Changing a minibinder against an ArnR1-like protein

The starting design is a 72-residue helical minibinder that lays its first and third helices against an ArnR1-like winged helix-turn-helix domain-containing protein from Candidatus Marsarchaeota group 2. All structures here are computed, so read every effect on binding as a prediction, not a measurement.

Target sequence: MSVKKKRTKLDLYATILEVVRRFDGGARVTKISYGVGMPVDRLRVFLKELEQFGFLVRTTGESRETLYRVTSRGQRYLKTYWQLVGLLEPIDIHD

Starting design: MKDFLDERDKKIYEIIENYIKEEGENEGLKAYKEWLKKIESVEEFAQAIAEFGEIIENPENVDEKIKKYFGV

Predicted starting complex, target first:
């Protein structure tokens, strides 16, 4: 519902982490780019930040490709962020 | 004021701030409060959110009221 509004940087981090964790063995940058809807060049800036936070790590896949995986700290961010978002006052009431 | 945050993120900051200002004298929580006051970027705030999740999930730093609100 709220995806139509301007995404904050915090939303963007959460979206990236959510896409990455869909891939059990890790996600290639092209898969993340497609899932987030962001060009690879721009995405790499955020991936570097998420690595620096300790929310993502890079690993090497079976075909020697670079894979990103969500860390426990990244999952904690994701869970906590959505809990906090859930506490924001809604503009309208439904459901 | 946290001018680097847009209005929505400021509301998230206020939720965290209100949550923790009711807490006691735990040294870890005191350190977190001081850190939260000093953040100067969205990048730092993202890390503060992850740390808030750690505080909530650690029974030693969370009272029953807080556990109830977050299902811990």

From the binder's first helix, I12, I15 and I16 gather around target L84, while R8 forms a salt bridge with target D11. In its third helix, A46, I49 and A50 face a largely hydrophobic surface that includes target L10, Y13, F55 and Y77, and E43, E51, E54 and E57 pair with target K9, R73, R76 and K79, respectively. Each step alters several binder residues in the best design so far.

The first step makes E43→H, Q47→E and F52→E in the third helix, and is predicted to weaken binding greatly. Originally, E43 pairs with target K9, E43 and Q47 touch target F53, and F52 rests against target L84. The variant cannot be placed reliably, so its contacts are unknown. Putting charges beside hydrophobic residues while removing a salt bridge is a plausible cause.

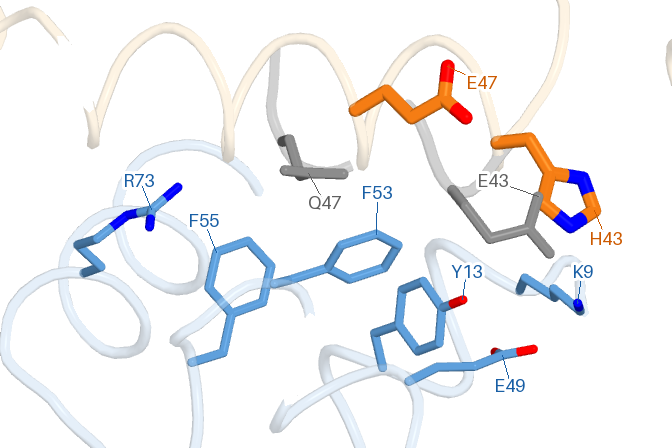
E43→H and Q47→E near target K9, E49 and F53, with old side chains gray, new ones orange and target residues blue. These views use one predicted model apiece and draw its polar contacts as dashes; a bond that most other predictions lack is treated as absent in the text.

Applied to the starting design, E43→S, Q47→N, I49→A and A50→V strongly disfavor binding in the model. All lie in the third helix. I49 reaches target L10, Y77, T80, Y81 and L84, but alanine keeps only Y77, and S43 gives up the salt bridge to target K9. N47 gains a hydrogen bond to target R73 and V50 reaches target R76, which apparently cannot repay the lost packing and charge pairing.

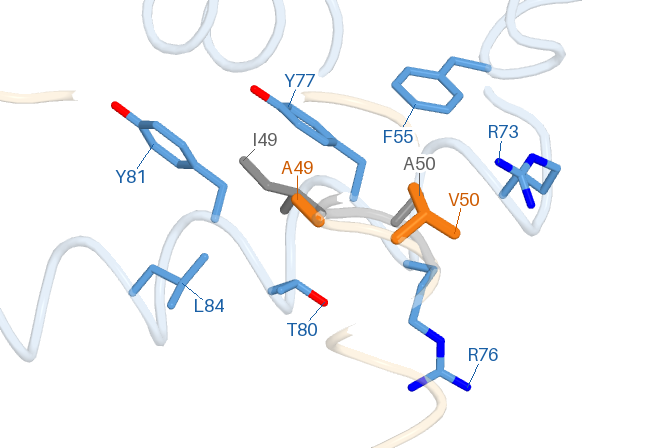
A50→V and I49→A with target F55, Y77, Y81 and L84.

There is reason to expect that D6→K, R8→H and F45→W make binding much weaker. In the first helix, H8 keeps the hydrogen bond to target Y81 but loses the salt bridge to target D11, as might be expected of a shorter, mostly neutral side chain. Loop residue 6 lets go of target T8, while the larger W45 in the third helix still touches only target L10.

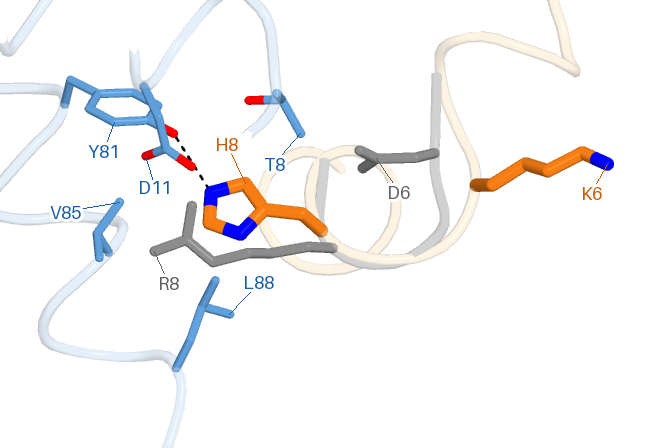
R8→H and D6→K with target T8, D11 and Y81.

After I16→F, E43→R and F70→L, the binder is predicted to hold the target far more loosely. I16 normally touches target L84, and F70, in the fourth helix, touches target Q83. No dependable bound structure emerges. Arginine would set a positive charge beside target K9, though its effect cannot be separated from the others.

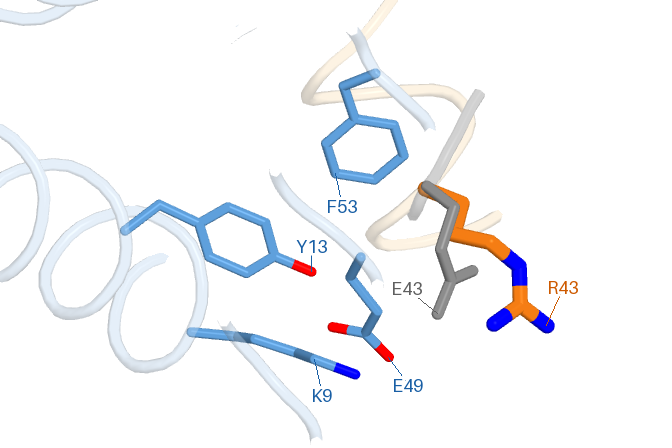
E43→R with target K9, Y13, E49 and F53.

Checked in silico, V42→F, E43→Q, F45→Y and F70→L look like a major downgrade. The binding arrangement is again too uncertain to read. V42 and F45 both lie against target L10, where extra bulk may fit poorly, and glutamine lacks the charge that pairs E43 with target K9.

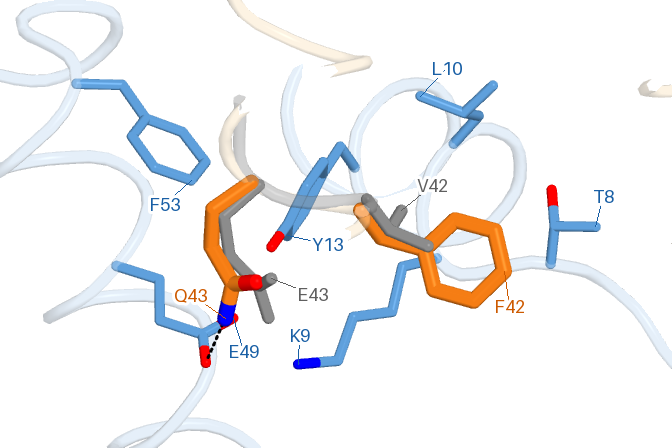
E43→Q and V42→F with target K9, L10 and F53.

Next, I12→V, A46→L and F70→R weaken predicted binding. A46 touches only target Y13, whereas leucine also reaches target L10, F53, F55 and Y77. Its neighbors rearrange, however: V42 leaves target L10, E43 loses its salt bridge, and Q47 trades packing against target F53 for new contacts, including hydrogen bonds. The shorter V12 retains target L84 but loses Y81 and L88, and R70 leaves the interface. A well-connected new side chain does not guarantee a better design.

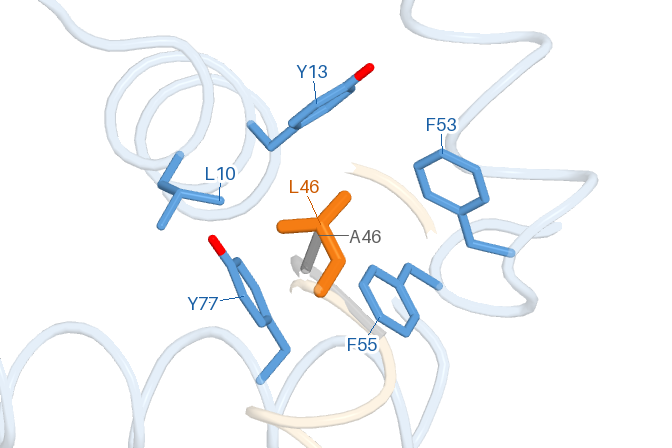
A46→L with target L10, Y13, F53, F55 and Y77.

Together, D9→L, I15→W and E54→Q are computed to disfavor binding heavily. With no trustworthy model of the complex, we can only reason from the old contacts. In the first helix, leucine cannot replace D9's hydrogen bond to target T8, and tryptophan may crowd target L84, L87 and L88. Glutamine cannot reproduce E54's salt bridge to target R76.

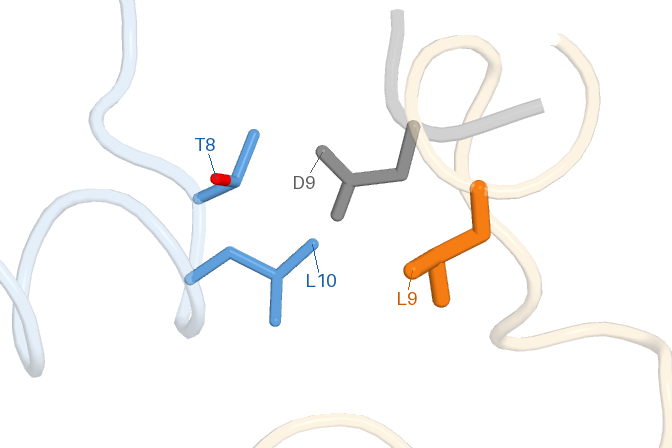
D9→L with target T8 and L10, the variant overlaid on the earlier design's pose.

We can expect D6→H, I15→L, Q47→G and G53→H to make binding weaker. H6 still meets target T8, but L15 loses target L84 while keeping L87 and L88. G47 has no side chain to lay against target F53, and H53 only grazes the target. Some contacts appear elsewhere, including a salt bridge from E51 to target R76. Lost packing and a flexible glycine within the third helix may outweigh them.

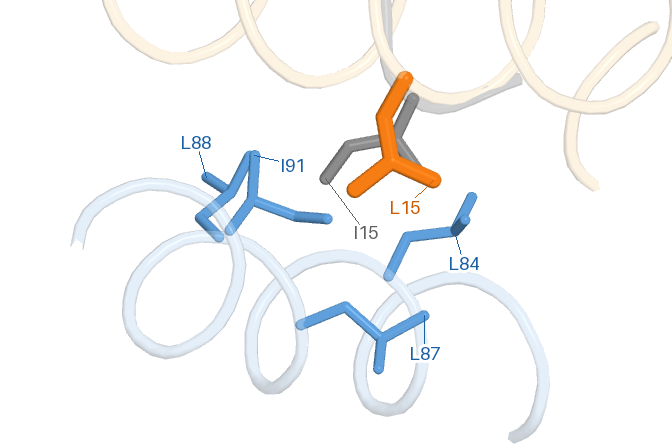
I15→L with target L84, L87, L88 and I91.

With I15→V, K33→Q, Q47→L and E57→S, the modeled binder holds on about as tightly as the best design so far, so the starting design is kept. V15 only brushes the target leucines, L47 preserves the contact with target F53, and position 33, in the second helix, stays off the interface. S57 drops the salt bridge to target K79, which suggests that this pair is dispensable.

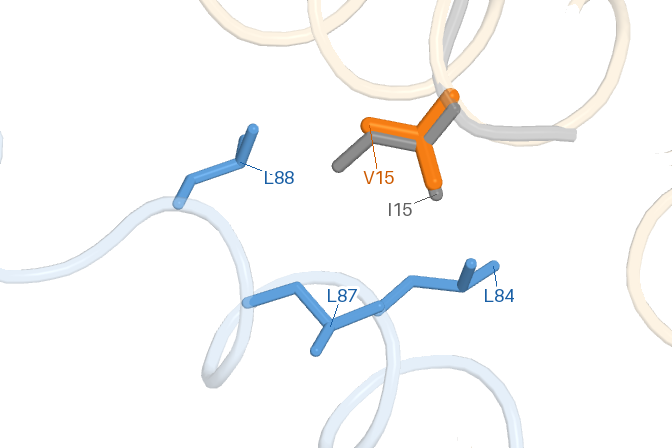
I15→V with target L84, L87 and L88.

In silico, E7→K, Y32→L, V62→A and F70→K look like an upgrade, and this variant becomes the best design so far. Positions 7, 32 and 62, in the first, second and fourth helices, have no persistent target contact before or after, and K70 gives up the contact with target Q83. The contacts do not explain the gain, and no single change can take the credit.

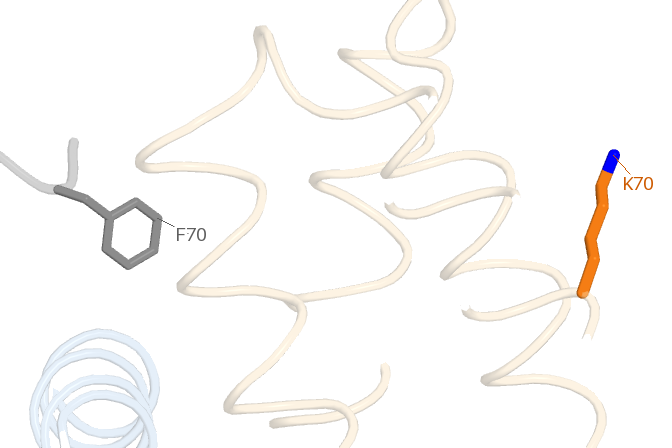
F70→K, with the old binder overlaid on the new pose and no target residue close enough to draw.

On this new background, D6→S, K11→L and A46→F sharply weaken predicted binding. Position 6 skims target T8 either way, and position 11, in the first helix, trades target D92 for L88. F46 spreads from target Y13 to L10, L50, F53, F55 and Y77, but I12 and I49 both lose target Y81, and I49 also loses T80. As with leucine, bulk at position 46 may pry neighboring contacts apart.

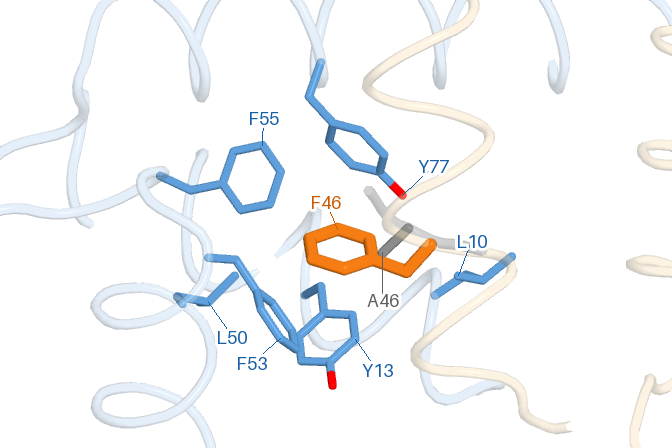
A46→F with target L10, Y13, L50, F53, F55 and Y77.

Applied to the best design so far, K7→H, E43→D, Q47→H and G53→Y strongly disfavor modeled binding. H7 stays clear of the target, H47 keeps target F53, and Y53 gains target T80 and Q83. Yet D43 does not bridge to target K9, A46 leaves target Y13, and E57 loses target R76 and K79. Losses so far apart suggest that the third helix sits less well.

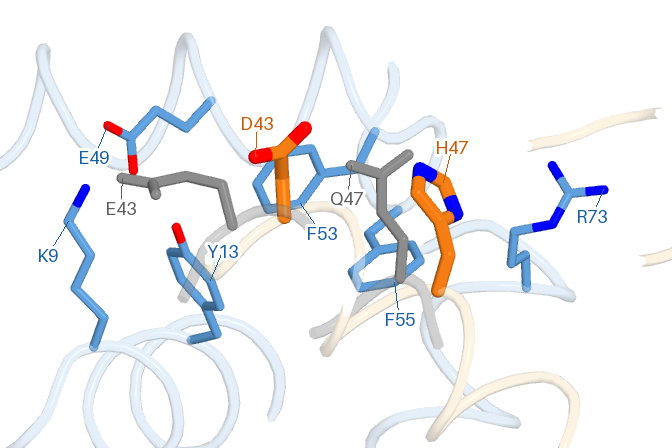
E43→D and Q47→H with target K9, Y13 and F53.

The changes I15→E, A46→G and E57→P are expected to make binding much weaker. E15 brings a charge near the target leucines and loses its hold on L87, although binder I66 picks that residue up. G46 loses target Y13, P57 loses target R76 and K79, and I49 slips off target L10. Glycine and proline both tend to destabilize helices, which may add to the cost.

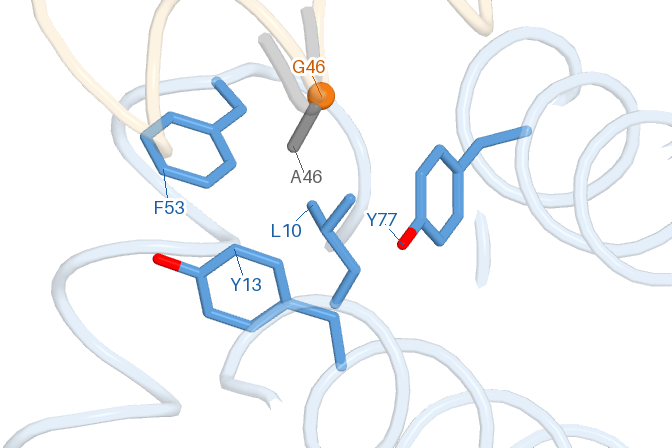
A46→G with target L10, Y13, F53 and Y77.

After K7→E, E43→D, E51→I and E54→Q, the predicted grip is looser than that of the best design so far. This time D43 does pair with target K9 and also hydrogen-bonds to target Y13, so that salt bridge alone is no guarantee. Q54 still lies against target R76, but I51 loses the salt bridge to target R73. The reversed charge at position 7 might also matter, though neither residue contacts the target here.

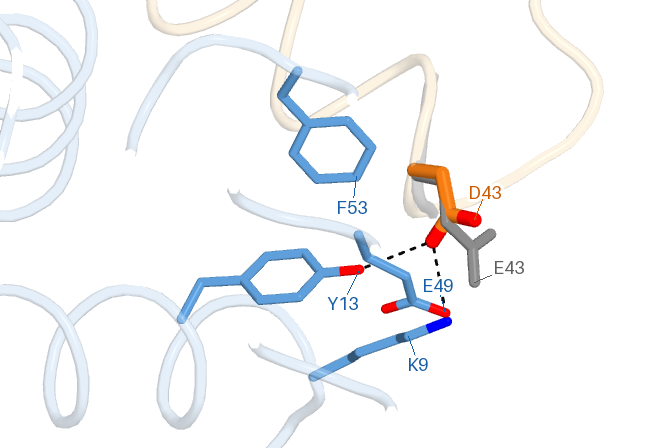
E43→D with target K9, Y13, E49 and F53.

Evaluated in silico, I15→L, A50→I, G53→R and E54→P look like a steep downgrade. L15 and I50 both touch more of the target, with I50 adding R73 and R76 to F55 and Y77. However, R53 puts a positive charge near target R76, P54 keeps only a glancing contact with it, and E51 and E57 lose their salt bridges. Crowding, repulsion and a proline in the helix could each contribute.

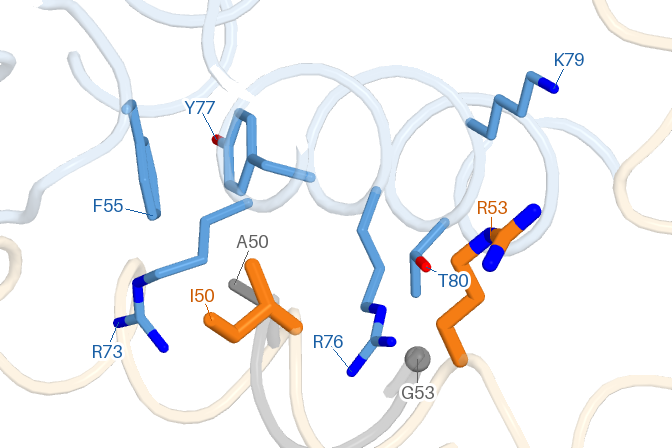
A50→I and G53→R with target F55, R73, R76 and Y77.

The changes W35→K, E57→K and P59→T strengthen predicted binding and are carried forward. Position 35, in the second helix, and position 59, in a loop, remain off the interface. K57 loses the salt bridge to target K79 and rests against the like-charged R76, while E51 loses target R73 and I49 loses target L84. The fourth helix, however, now engages: D63 hydrogen-bonds to target Q83, and I66 and K67 meet target L87. This may account for the gain, but which change brings it about is unknown.

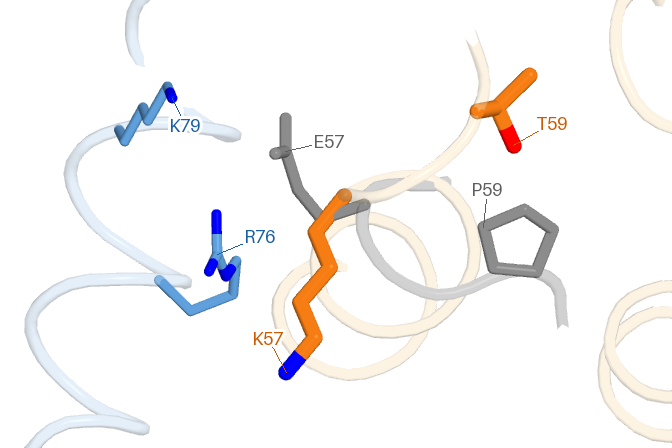
E57→K and P59→T with target R76 and K79.

That variant is the best overall, carrying E7→K, Y32→L, W35→K, E57→K, P59→T, V62→A and F70→K. It is predicted to bind far better than the start, with a confidently modeled interface. In this model, K7 forms a salt bridge with target D95, while K70 forms one with target E89 and hydrogen-bonds to the backbone of target L87. Neither lysine showed these contacts when introduced.

Final design: MKDFLDKRDKKIYEIIENYIKEEGENEGLKALKEKLKKIESVEEFAQAIAEFGEIIKNTENADEKIKKYKGV

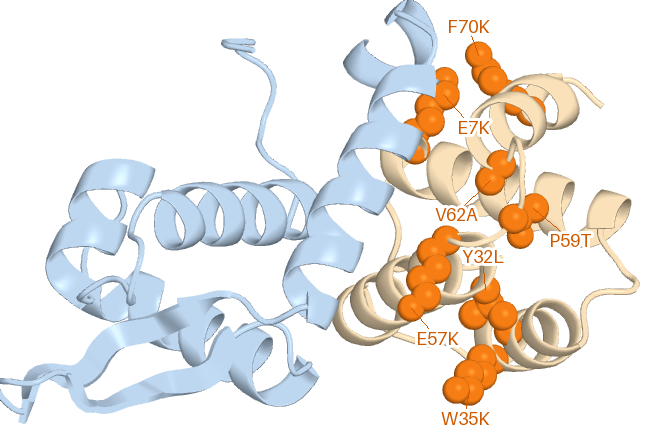
The final complex, with the target pale blue, the binder pale orange and side chains that differ from the start as orange spheres.

The predictions favor a binder that keeps its central contacts and extends its edges, although grouped changes make each preference an inference. Aliphatic side chains at binder positions 12, 15 and 16 suit target L84, L87 and L88, and I49 spans target L10, Y77, T80 and Y81, with V42 and F45 also covering L10. Alanine is favored at 46 and 50, since every variant with something larger there, or glycine at 46, fares worse.

Around this core, the predictions favor R8 facing target D11 and Y81, E43 facing target K9, and E54 near target R76. The salt bridges from positions 51 and 57 appear expendable. At the edge, lysines at 7 and 70 complement target D95 and E89, and the fourth helix covers target Q83 and L87. The models argue against burying charge among the target's leucines, replacing G53 with a bulky residue, or introducing glycine or proline into the third helix.